RsfS is a ribosomal silencing factor, here from Gammaproteobacteria, that binds the large ribosomal subunit and prevents it from joining the small one.

Target sequence: MTKLLTAAELKDLALASIEELKAQDITVLDVRGKASFTDFMIVASGTSDRHLKAMSNQIHIDAKAAGNPPLSTEGEDTRNWILVDLGDVIVHLMRPEVREMYEIEKLWRIGGNMRTSNHSA

Starting sequence of the 92-residue minibinder: SDDEERRELLRSAANFLFSLVKLLIGKYEAFVREGASEDELRNVAFWMRQVVEFFIAGTDDEEIIESFMRRVRRALEELREFVRRVERERGQ

The site on the target comprised a loop from Lys34 to Phe37, strands bearing Trp81, Leu83, Asp85 and Ile90, and a largely helical stretch from Glu97 to Gly111. The binder lay across it with its first and second helices. All structures and binding outcomes described here were computational predictions, and none came from an assay. Each replacement was made in the best design so far, termed the parent, and was carried forward only where stated.

## Histidine in place of Val44

Val44, in the binder's second helix, rested against target Phe37. The model suggested that histidine here hindered recognition of the target. His44 kept that contact and formed a hydrogen bond to target Ser36, but binder Leu20 lost target Trp108, and binder Glu40 no longer packed against Ser36. The larger, polar ring probably disturbed the surrounding fit.

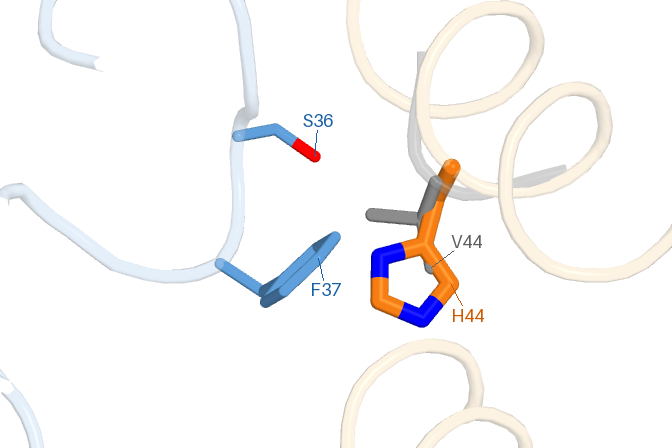
Histidine (orange) in place of binder Val44 (gray), with target Ser36 and Phe37 in blue. The close-ups each come from a single predicted structure, whose polar contacts are dashed; only those that persist from model to model count as bonds in the text.

## Asparagine in place of Lys27

Lys27, in the binder's first helix, lay against target Phe37 and formed a salt bridge with target Asp85. The predicted outcome of asparagine here was a large loss of engagement. No reliable pose emerged, plausibly because a short, neutral amide could supply neither the reach nor the charge of lysine.

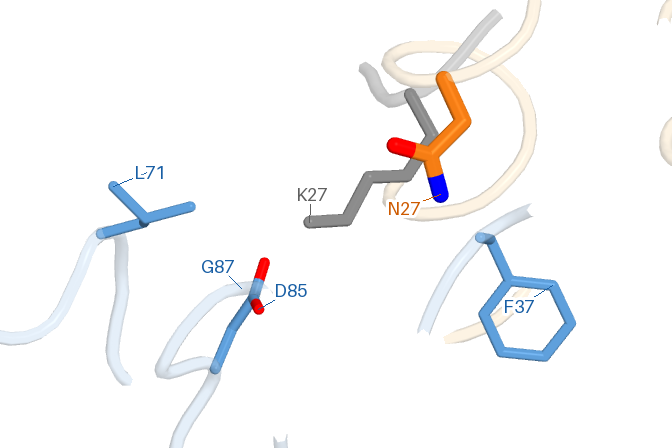
Asparagine in place of binder Lys27, with target Phe37, Leu71 and Asp85.

## Phenylalanine in place of Leu9

Leu9, early in the binder's first helix, contacted target Glu97. After its replacement by phenylalanine, predicted binding remained comparable. The ring also reached target Val98 and Met101, but this extra nonpolar contact apparently brought little net benefit.

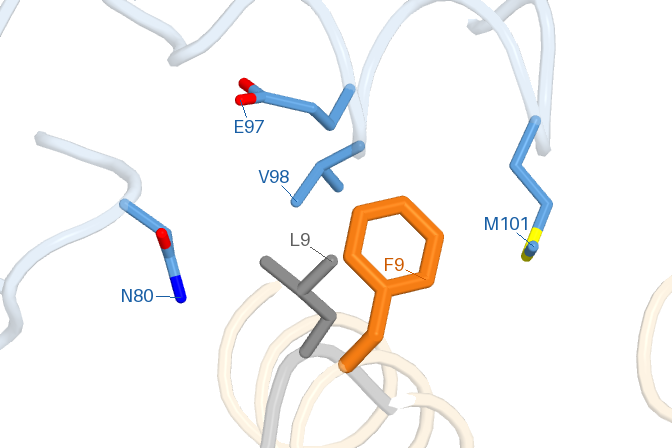
Phenylalanine in place of binder Leu9, with target Glu97, Val98 and Met101.

## Glutamine in place of Asn43

From the binder's second helix, Asn43 touched target Ala35 and Ser36, hydrogen bonding to the backbone of Lys34 and Ser36 and to the Ser36 side chain. Modelling indicated that glutamine impaired recognition. Gln43 bonded instead to the backbone of Ala35 and Ser36, while binder Phe16 gained target Ile82 and binder Leu23 lost target Ile90. The extra methylene probably moved the amide out of register with the loop.

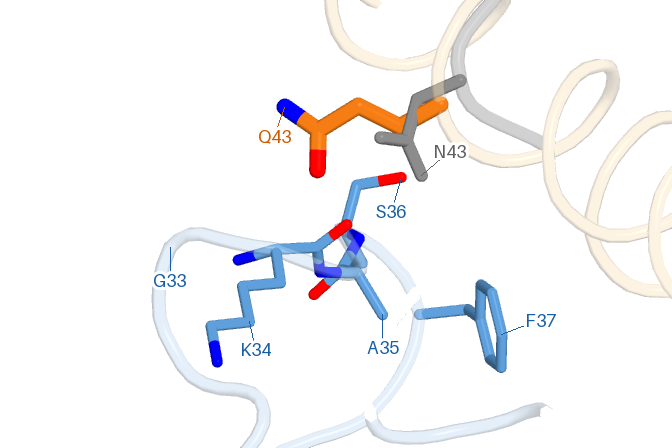
Glutamine in place of binder Asn43, with the target loop from Gly33 to Phe37.

## Tryptophan in place of Phe31

Phe31, in the binder's first helix, leaned on target Ser36. The computed effect of tryptophan was a loss of engagement. Trp31 touched both Ser36 and Phe37 of the target, but binder Leu23 parted from target Ile90, suggesting that the bulkier ring was accommodated at the expense of nearby packing.

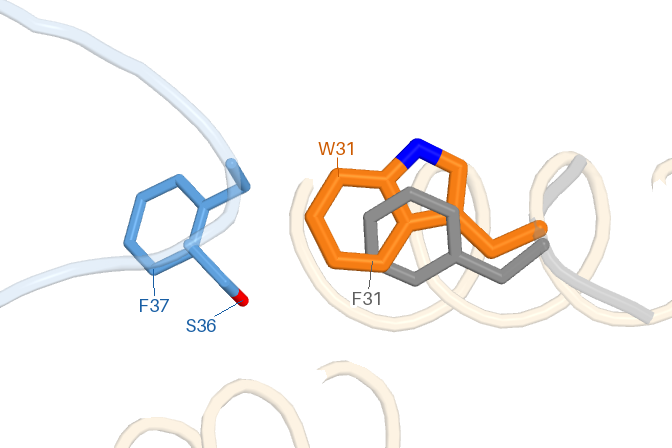
Tryptophan in place of binder Phe31, with target Ser36 and Phe37.

## Lysine in place of Leu23

Leu23, in the binder's first helix, sat against Leu83, Asp85 and Ile90 on the target strands. With lysine here, predicted binding deteriorated sharply, and the binder could not be placed reliably. Despite the nearby aspartate, this largely hydrophobic patch appeared to need a nonpolar partner.

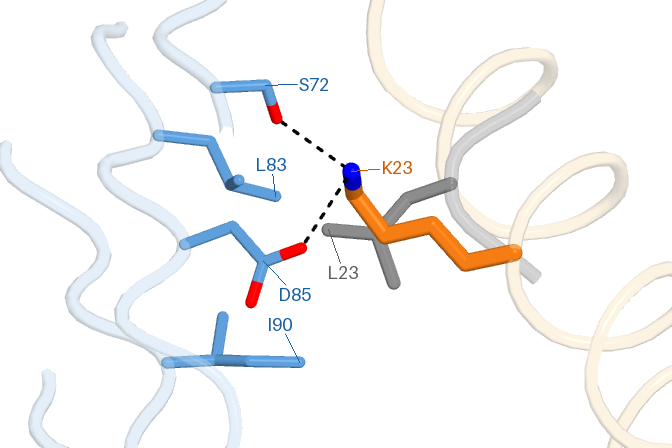
Lysine in place of binder Leu23, with target Leu83, Asp85 and Ile90.

## Leucine in place of Lys27

This design put leucine where binder Lys27 had met target Phe37 and paired with Asp85. The model suggested that this greatly hindered recognition, and it gave no dependable pose. Leucine could in principle pack against an aromatic ring, so the missing salt bridge was the likelier cause.

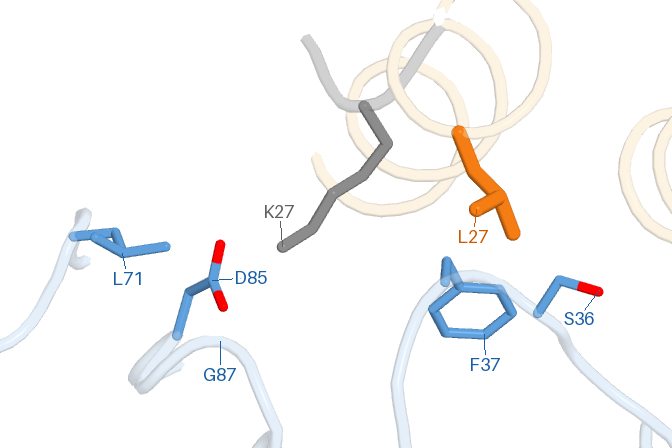
Leucine in place of binder Lys27, with target Phe37, Leu71 and Asp85.

## Alanine in place of Leu10

Leu10, in the binder's first helix, contacted target Met101 and Tyr102. Shortening it to alanine produced essentially no change in predicted engagement. Ala10 only grazed these residues, which implied that the leucine's packing had contributed little.

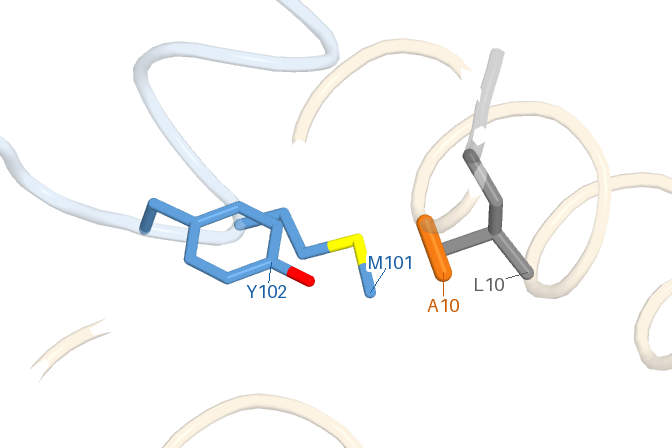
Alanine in place of binder Leu10, with target Met101 and Tyr102.

## Glycine in place of Leu23

Glycine removed the binder side chain that had covered target Leu83, Asp85 and Ile90. Computed binding deteriorated severely, leaving no trustworthy pose. As with lysine, lost hydrophobic packing was a likely cause, and glycine may also have destabilized the helix.

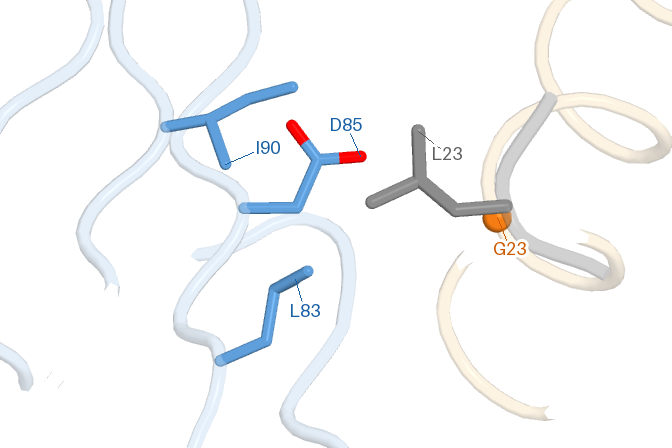
Glycine in place of binder Leu23, with target Leu83, Asp85 and Ile90.

## Lysine in place of Leu24

Leu24, in the first helix, was among the binder residues surrounding target Phe37. Lysine here was predicted to hinder recognition greatly. The model settled on no reliable arrangement, perhaps because burying a charge beside the aromatic ring was too costly.

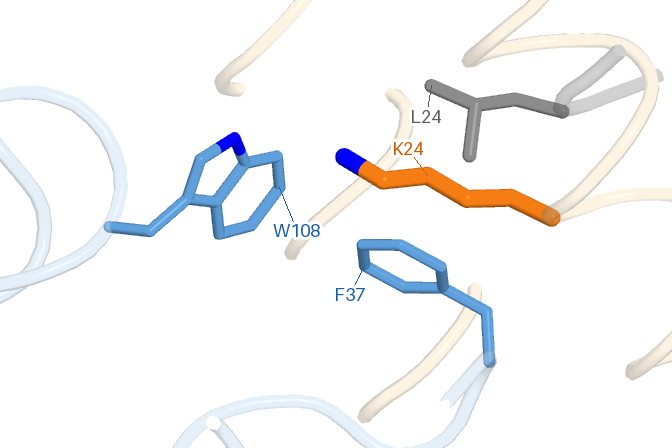
Lysine in place of binder Leu24, with target Phe37 and Trp108.

## Arginine in place of Trp47

Trp47, in the binder's second helix, spanned target Ala35, Phe37, Leu107 and Trp108 and hydrogen bonded to the backbone of Lys34. The modelled outcome of arginine was a large loss of engagement, with no credible pose. Although arginine can donate hydrogen bonds, it probably could not replace the broad nonpolar indole between the target's loop and helix.

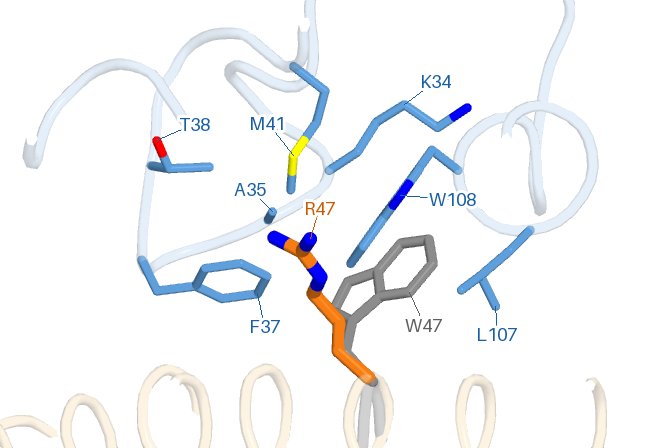
Arginine in place of binder Trp47, superimposed on the parent's pose, with target Lys34, Phe37, Leu107 and Trp108.

## Isoleucine in place of Ser12

Ser12, in the binder's first helix, touched target Asn80 and formed a hydrogen bond with it. After its replacement by isoleucine, predicted binding improved greatly, and this design became the parent. Ile12 gave up the hydrogen bond but packed against both Asn80 and target Val98, while binder Phe16 gained target Met94 and binder Ser19 gained target Trp81. The branched side chain probably filled a gap and seated the helix more snugly.

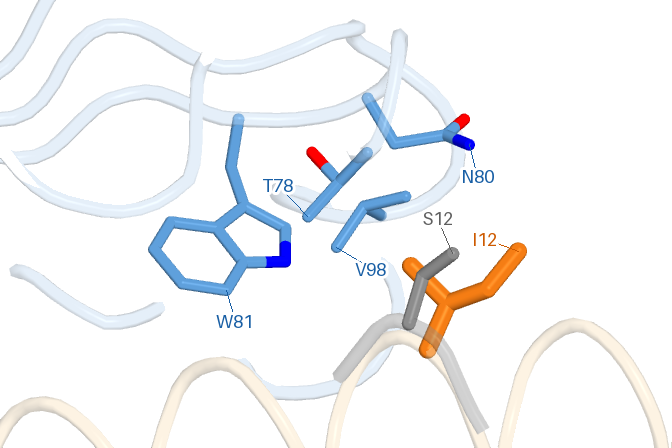
Isoleucine in place of binder Ser12, with target Asn80, Trp81 and Val98.

## Asparagine in place of Ser19

In the new parent, Ser19 of the first helix lay against target Trp81. The model suggested that asparagine hindered recognition. Asn19 contacted target Glu74 instead, and binder Phe16 exchanged target His92, Met94 and Ile104 for Leu83. Binder Leu17 and Phe54 gained target Trp81 and Glu103, respectively, but this apparently did not offset the disturbance around Phe16.

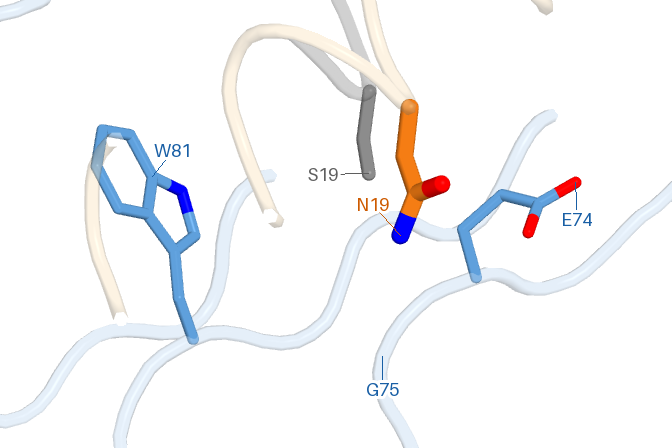
Asparagine in place of binder Ser19, with target Glu74, Gly75 and Trp81.

## Tyrosine in place of Ala13

Ala13, in the binder's first helix, touched target Tyr102. The computed outcome of tyrosine was no appreciable change in engagement. Tyr13 retained that contact and reached target Met94 and Val98, while binder Leu17 lost Tyr102, so gains and losses may have cancelled.

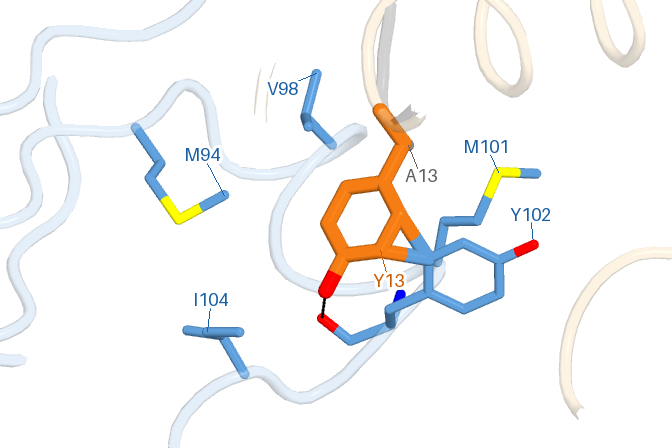
Tyrosine in place of binder Ala13, with target Met94, Val98 and Tyr102.

## Isoleucine in place of Lys27

Binder Lys27 still met target Phe37 and Asp85 in the parent carrying Ile12. With isoleucine at position 27, predicted binding deteriorated steeply, and no pose could be assigned with confidence. Like asparagine and leucine, isoleucine is shorter and uncharged, which again pointed to the salt bridge.

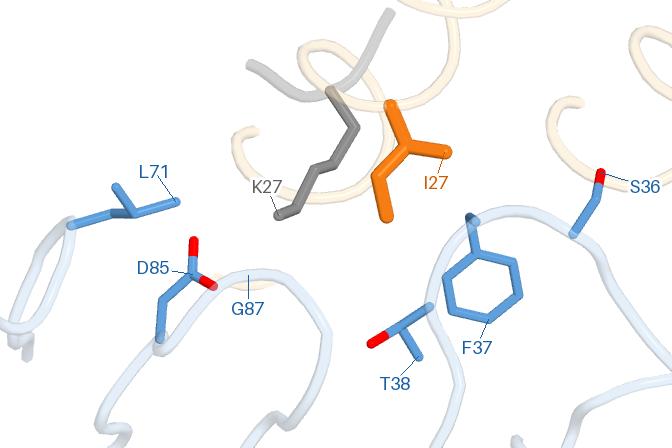
Isoleucine in place of binder Lys27, with target Phe37, Leu71 and Asp85.

## Arginine in place of Gly58

Gly58, at the end of the binder's second helix, made only glancing contact with target Tyr102. Modelling suggested that arginine enhanced recognition, and this design became the parent. Arg58 lay against Tyr102 and hydrogen bonded to its backbone, although binder Leu10 lost target Met101. The long side chain probably secured this end of the helix by reaching a carbonyl that glycine could not.

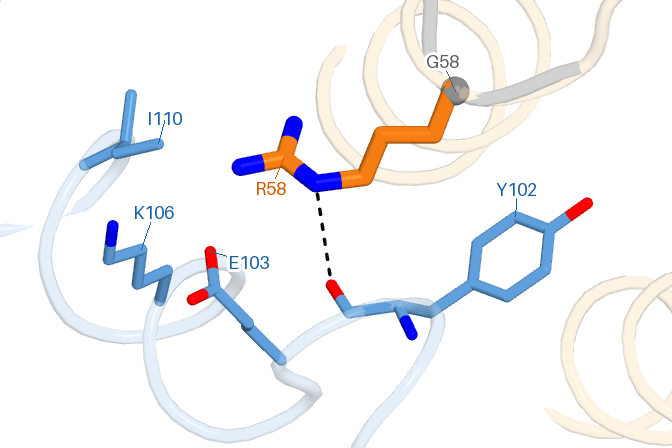
Arginine in place of binder Gly58, with target Tyr102, Glu103 and Lys106.

## Phenylalanine in place of Leu24

Binder Leu24 still rested on target Phe37. The predicted outcome of phenylalanine here was a loss of engagement. Phe24 kept Phe37 and added target Trp108, and binder Phe46 gained target Met114. These contacts did not explain the loss, although the rigid ring may have fitted less well than leucine.

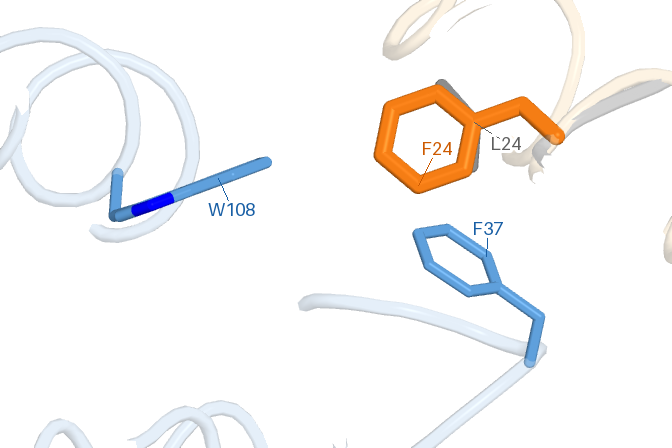
Phenylalanine in place of binder Leu24, with target Phe37 and Trp108.

## The resulting design and the target's preferences

The best design carried isoleucine in place of Ser12 and arginine in place of Gly58. It was predicted to bind far better than the starting design, with a confidently modelled interface.

Final sequence: SDDEERRELLRIAANFLFSLVKLLIGKYEAFVREGASEDELRNVAFWMRQVVEFFIARTDDEEIIESFMRRVRRALEELREFVRRVERERGQ

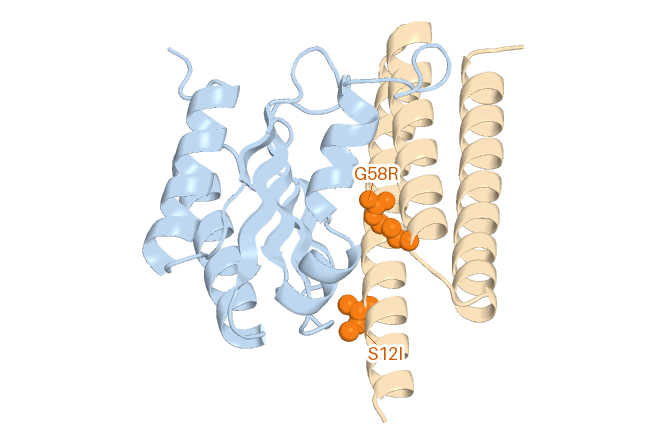
The final complex, with the target pale blue, the binder pale orange, and binder Ile12 and Arg58 as orange spheres.

The predictions favored a hydrophobic interface supported by well-placed polar groups. It depended on a long, positive side chain at binder position 27 for target Asp85, leucine at 23 for target Leu83 and Ile90, leucine at 24 for target Phe37, and tryptophan at 47 between the target's loop and helix. Predicted gains came from enlarging certain small residues: a branched nonpolar side chain at binder position 12 reached target Val98, and a long hydrogen bond donor at 58 reached target Tyr102. Binder positions 9, 10 and 13 tolerated the size changes tried, without benefit.

The predictions disfavored removing the binder's charge at 27, introducing positive charge at 23, 24 or 47, and stripping the side chain from 23. They also disfavored the larger residues tried at 19, 24, 31, 43 and 44. Around the target's Phe37 loop in particular, preserving the existing fit was favored over adding contacts.